Biochemist: What is the target, and where does the binder sit?

Structural biologist: It is LolA, the outer membrane lipoprotein carrier protein of Weeksella virosa. A nanobody sits against several of its strands and the neighboring loops and helices. Every structure and binding effect here is computed, and nothing is measured.

Biochemist: I number each chain sequentially, without an antibody scheme.

The target is MKKLAILFLVLLATFSLAQNRMSYNEIINFKKSVKTEMNKINTFSATFTETKHLSFLKKPTVSKGKFYLQNPNKVLWQYTSPSKTSVIFVDNKITLKQANKSKTTDLSRQKNFAQLNALIIGSFNGDLFDNPAFESDFYTNTKGFLVRLMPKSKTAKKYLKRIELQFDKQVDMVSEVKLIEPSNDYTQILFSNKSINPNISPSIFRP

The starting nanobody is QVQLVESGGGLVQPGRSLRLSCAASGYEVFLSRSAWYRQAPGKQRELVASIAINGETAYADSVKGRFTISRDNGKNTVYLQMNSLKPEDTAVYYCNVFYGPYWGQGTQVTVSS

Folding the sequences together gives this model.
Amino acid sequence: MKKLAILFLVLLATFSLAQNRMSYNEIINFKKSVKTEMNKINTFSATFTETKHLSFLKKPTVSKGKFYLQNPNKVLWQYTSPSKTSVIFVDNKITLKQANKSKTTDLSRQKNFAQLNALIIGSFNGDLFDNPAFESDFYTNTKGFLVRLMPKSKTAKKYLKRIELQFDKQVDMVSEVKLIEPSNDYTQILFSNKSINPNISPSIFRP
Amino acid sequence: QVQLVESGGGLVQPGRSLRLSCAASGYEVFLSRSAWYRQAPGKQRELVASIAINGETAYADSVKGRFTISRDNGKNTVYLQMNSLKPEDTAVYYCNVFYGPYWGQGTQVTVSS
């Protein structure tokens, strides 16, 4: 039994450590790297997988699609499964397109959603980490860099516990977004097949 | 401010159907996930069904195949179609949007012979 106890302790030790808090200088260098890469980007596209983890369900739900960005302020989430839906952010407006119908609203009337949209766009324009609505923590891990964003306001805390952004080691671009709710239900978005400065028809952002 | 008004509850016999409505004002229902919860006497409030921005739906195991959540963005309304009702479905049903702070008054559903 002594051999099994020793082996068990070694196995426990090997499960430790997935991330380290970044030093002040590491944070400065990371922020600079992200801003430098974002300044090179006029357009961006990727494939995404969105997984929703709801505490009352045995299995998460899965949605897939294509993500398009045209700087400074055009974003399209084009869901392709399980159903076709487009979510378009242009000129401080959000449009939902589904089954030949569309609905548009002005984000200025939806303050909490306008803040979230600004974070999505800020992820790609290099201004993300200076958003005064959030406290930020910075980590390194085996995948690269992890940023945790916690809302400051009492109102925002009712809707959002934190956002986690994962960046790759080699390219300081977001590869995973996790949105965690006060209930600890969460949405995870994984980006793959990333393309920098592809040709994108302007018409895909039209309502 | 955001207001949610549930309606469509009532007393029905087992095996019958009801359709619940949640009319929203001060908030566009397509901007976030919407959900139906229920609370039976002496029990905690539980999720019944949800609908995401992209239209994807999710259901508690106890209601799968019998209940259908839907959304009409033009009417700013969320629905719950409840078929094959059972006595165990007896509860106050609540509509919720944008996670927690916006609840309606609820609508009573009672299933008994």

What does F30Y+Y59N do?

Structural biologist: In CDR1, F30 rests against target I94, L96, K103 and T105, while Y59 in CDR2 grazes target L57. The pair is predicted to be very harmful, and no reliable pose emerges. An added hydroxyl may suit that greasy patch poorly, but either edit could be responsible.

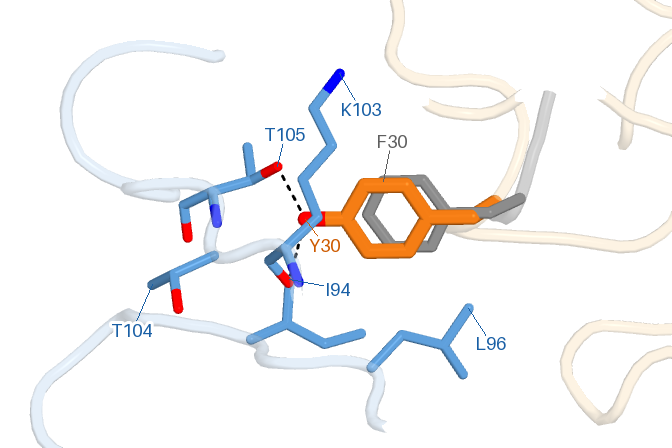
F30Y is shown with target I94, L96, K103, T104 and T105, with the old side chain gray, the new one orange and target residues blue. In every panel, a dashed line is a polar contact in that particular model; the text follows the consensus of the predictions, so the two can differ.

Biochemist: And G55L in CDR2?

Structural biologist: G55 only brushes target Q98. This candidate is expected to be a much stronger binder and becomes the working design. Leucine packs against that glutamine, probably covering surface that glycine leaves bare. Binder E56 also gains a salt bridge to target K52 and a hydrogen bond to target T61, though a few contacts elsewhere disappear.

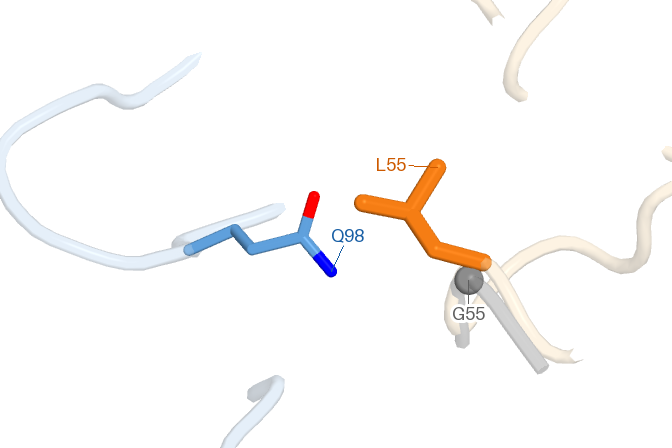
G55L is shown beside target Q98.

Biochemist: What about Y27N?

Structural biologist: This CDR1 tyrosine makes only glancing contact with target Q110. Replacing it is computed to be strongly unfavorable. Asparagine skims target R109 and Q110, so the contacts hardly explain the loss. The ring may support the loop's shape.

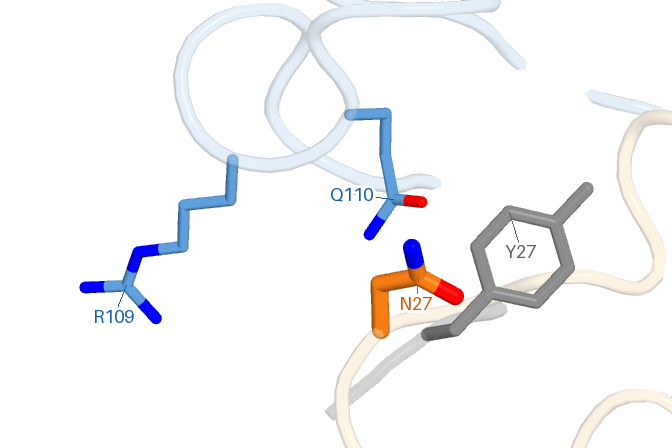
Y27N is shown near target R109 and Q110.

Biochemist: How does F98W fare in CDR3?

Structural biologist: F98 lies against target Y159 and E181. The edit is predicted to be harmless but no real help, so it is not kept. Tryptophan retains both contacts and adds a hydrogen bond to the backbone of target Y159. Apparently either ring fits.

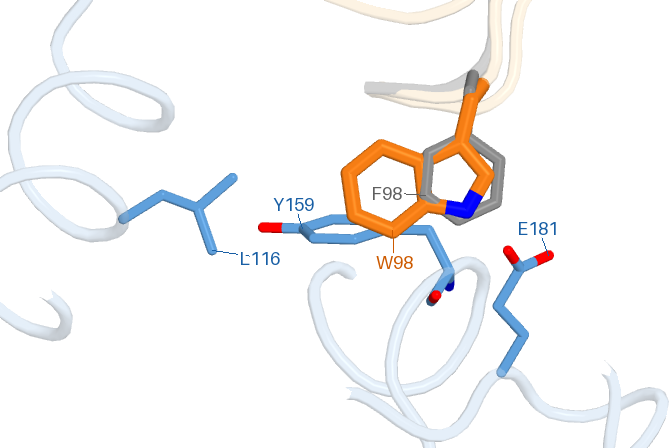
F98W is shown with target L116, Y159 and E181.

Biochemist: Take L55R+F98M.

Structural biologist: Binder L55 leans on target Q98, and binder F98 on target Y159 and E181. The candidate is far inferior by the score. Arginine hydrogen-bonds to the glutamine, but methionine keeps only Y159, and binder Y99 loses its packing on target F113 and Y159. Losing the ring may loosen CDR3, although the new charge could also be costly.

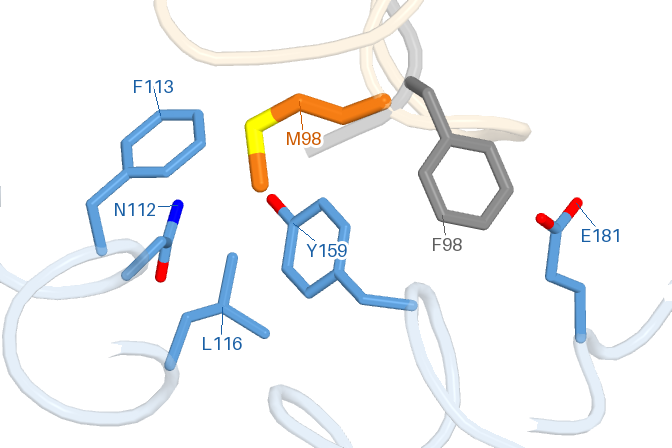
F98M is shown with target N112, F113, L116, Y159 and E181.

Biochemist: What happens with E28S+F30L?

Structural biologist: E28 forms a salt bridge with target K103 and touches target T105, and F30 covers the patch around target I94 and L96. Together the edits are predicted to destabilize the complex severely, with no dependable pose. Removing a charge pair while shrinking a hydrophobic side chain plausibly weakens the hold of CDR1.

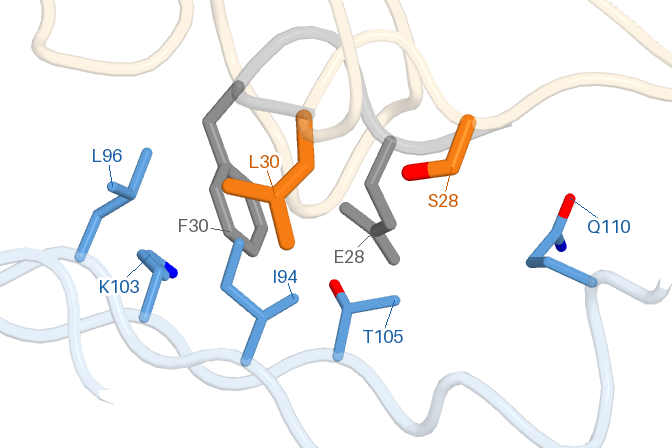
F30L and E28S are shown with target I94, L96, K103, T105 and Q110.

Biochemist: And Y99R+G100D in CDR3?

Structural biologist: Y99 packs against target N112, F113, L116 and Y159, and hydrogen-bonds to the backbone of the first two. G100 scarcely reaches target Y159. I would expect a weaker binder from this prediction. Arginine instead forms salt bridges with target E181 and D185, while aspartate adds little contact. Those charge pairs probably cannot replace the tyrosine's broad packing, though the aspartate may share the blame.

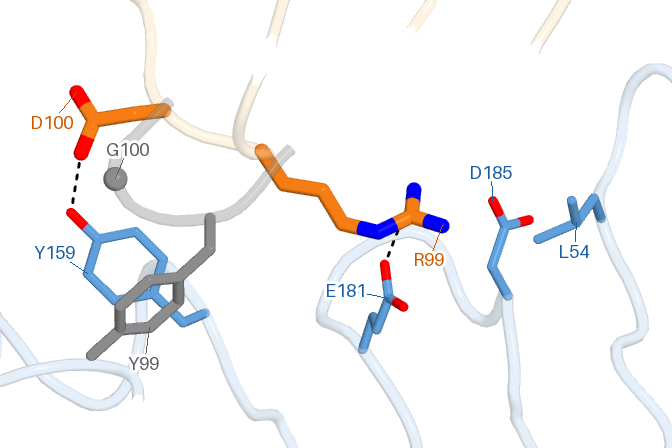
Y99R and G100D are shown with target L54, Y159, E181 and D185, with the old binder laid onto the new pose.

Biochemist: What does E28G+I53F give?

Structural biologist: E28 pairs with target K103, and I53 in CDR2 lightly touches target V87 and L96. The combination is computed to be highly unfavorable, and its pose is uncertain. The ring might crowd the strands, or glycine might slacken CDR1.

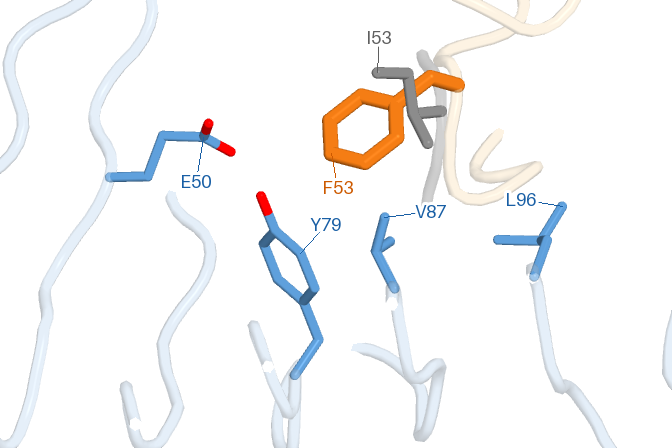
I53F is shown with target E50, Y79, V87 and L96.

Biochemist: How about L55E+E56R?

Structural biologist: L55 packs on target Q98. Binder E56 bridges to target K52, hydrogen-bonds to target T61, S63 and the V62 backbone, and touches target P82, though it lies near the like-charged target E50. The pair is predicted to be harmful. The new glutamate hydrogen-bonds to target Q98, but arginine keeps only packing on target T61 and P82. Losing the polar network and bringing a positive charge toward the lysine may both contribute.

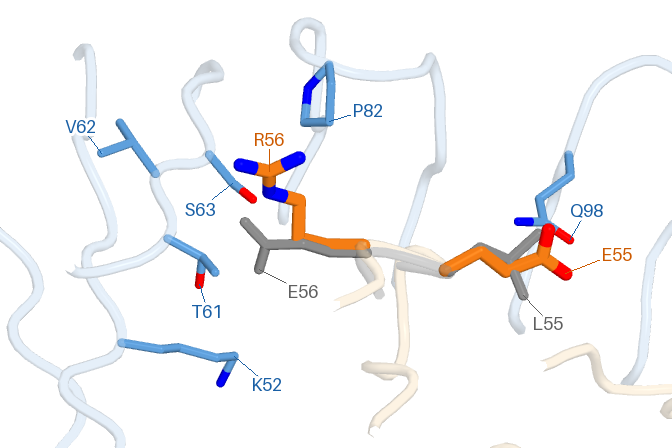
E56R and L55E are shown with target K52, T61, V62, S63, P82 and Q98.

Biochemist: And A58Q?

Structural biologist: This CDR2 alanine sits against target L57. By the score, glutamine is inferior. It reaches target T61 as well, but binder E56 loses its hydrogen bond there, and binder F98 loses contact with target Y159. The longer side chain seems to disturb the fit.

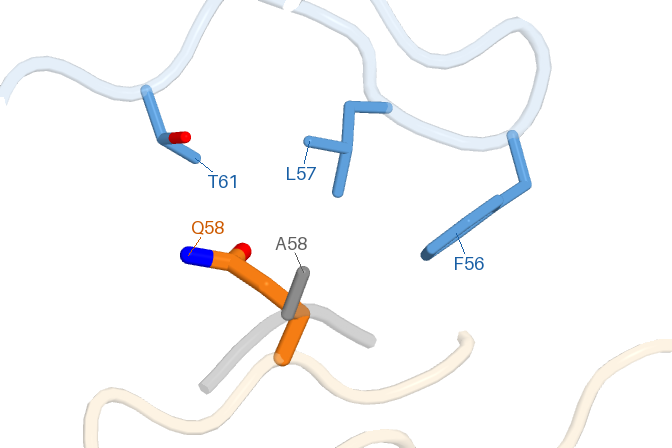
A58Q is shown with target F56, L57 and T61.

Biochemist: What about F30W+F98W?

Structural biologist: Binder F30 contacts target I94, L96, K103 and T105, and binder F98 contacts target Y159 and E181. These edits are predicted to stabilize the complex, and both enter the working design. W30 keeps the whole patch and adds target T104, although binder E28 loses its salt bridge. W98 again hydrogen-bonds to the backbone of target Y159. Since F98W alone changes little, the wider ring at position 30 probably supplies the gain, perhaps in concert with W98.

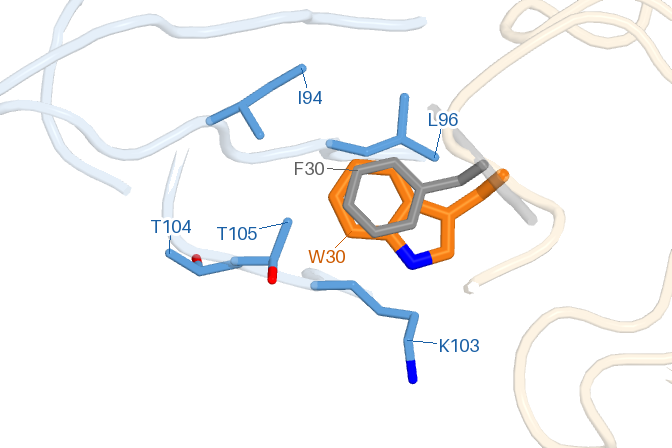
F30W is shown with target I94, L96, K103, T104 and T105.

Biochemist: What comes of E56N+P101G?

Structural biologist: E56 has its salt bridge to target K52 and hydrogen bonds along target T61 to S63. P101 in CDR3 rests on target K158. The pair is computed to be favorable and is carried forward. Asparagine gives up the salt bridge but keeps the bonds to target S63 and the V62 backbone, while glycine just grazes target Y159. Framework residues E46 and L47 gain packing on target F56 and L54, respectively. The nanobody may settle more snugly, but neither edit can be credited alone.

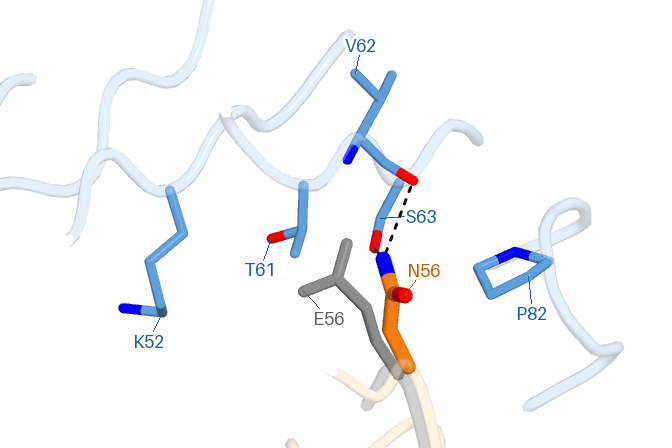
E56N is shown with target K52, T61, V62, S63 and P82.

Biochemist: And N54K in CDR2?

Structural biologist: Binder N54 hydrogen-bonds to target S63, packs on target Y79 and T85, and bonds to target S83 through its backbone. With lysine, a far weaker binder is expected. It forms a salt bridge with target E50 but approaches the positive target K52. The bond to target S63 goes, as do binder N56's contacts with target V62, S63 and P82. A long, charged side chain apparently disrupts this compact polar site.

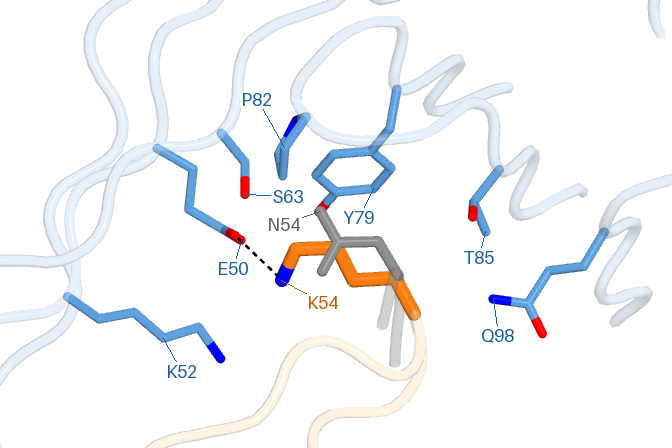
N54K is shown with target E50, K52, S63, Y79, P82, T85 and Q98.

Biochemist: What does I53V do?

Structural biologist: The backbone of binder I53 hydrogen-bonds to target Q98. The edit is computed to be about neutral, so the working design stays. Valine keeps that bond, which presumably has no need of the extra carbon.

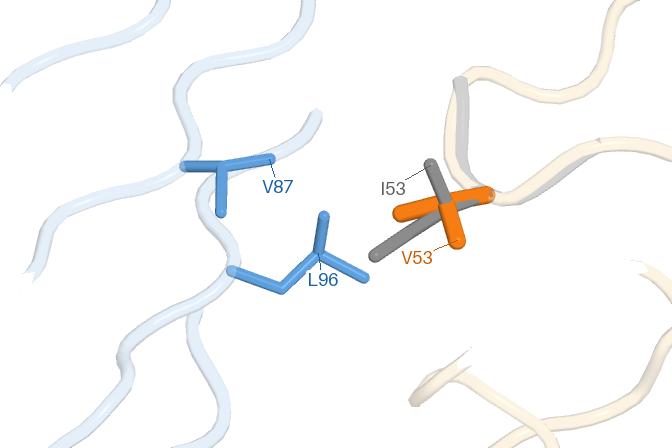
I53V is shown with target V87 and L96.

Biochemist: And N56V?

Structural biologist: N56 hydrogen-bonds to target S63 and the V62 backbone, and touches target P82. The candidate is roughly level by the score and is not adopted. Valine trades those bonds for packing on target T61 and keeps P82, which suggests the bonds are replaceable.

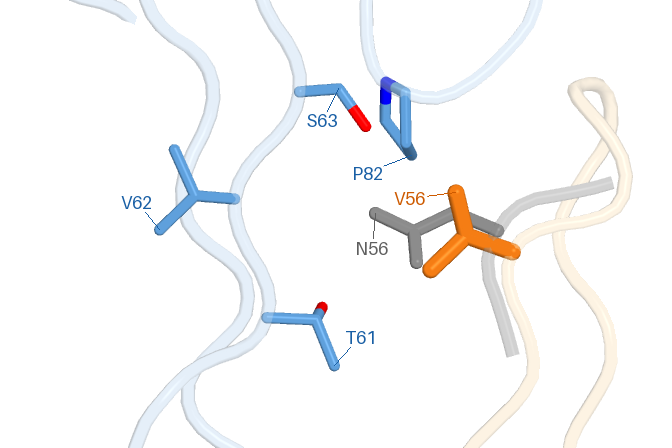
N56V is shown with target T61, V62, S63 and P82.

Biochemist: Which design is best overall?

Structural biologist: The one carrying F30W+G55L+E56N+F98W+P101G. It has a confidently modelled interface and is expected to be a much stronger binder than the starting nanobody.

Its sequence is QVQLVESGGGLVQPGRSLRLSCAASGYEVWLSRSAWYRQAPGKQRELVASIAINLNTAYADSVKGRFTISRDNGKNTVYLQMNSLKPEDTAVYYCNVWYGGYWGQGTQVTVSS

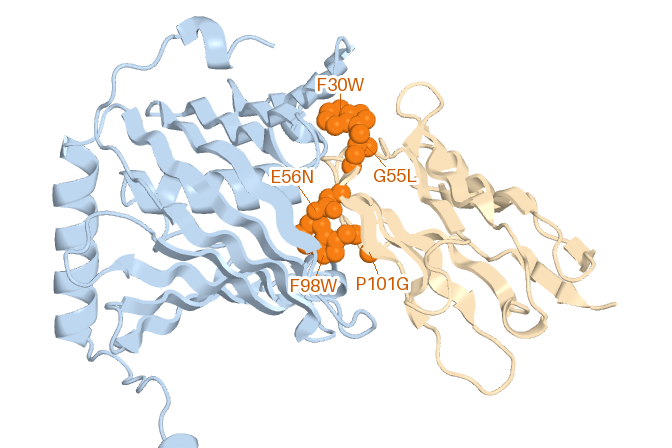
The whole final complex is shown with the target pale blue, the binder pale orange and the side chains that differ from the start as orange spheres.

Biochemist: So what does this target want from a binder?

Structural biologist: The predictions favor a large aromatic at binder position 30, preferably tryptophan, over target I94 and L96, with tyrosine retained at 27. In CDR2 they favor asparagine at 54 beside target S63, leucine at 55 against target Q98, and a small residue at 58. Position 53 accepts isoleucine or valine, and 56 accepts asparagine or valine. In CDR3 they favor phenylalanine or tryptophan at 98 and tyrosine at 99, against target F113 and Y159. Glycine at 101 is supported only alongside E56N.

They disfavor lysine at 54, glutamine at 58 and asparagine at 27. With less certainty, because the edits come in pairs, they argue against charges at 55, arginine at 56, a ring at 53, and giving up the aromatics at 30, 98 or 99. Above all, avoid disrupting close packing for a new salt bridge, which does not bring a predicted gain at either 54 or 99.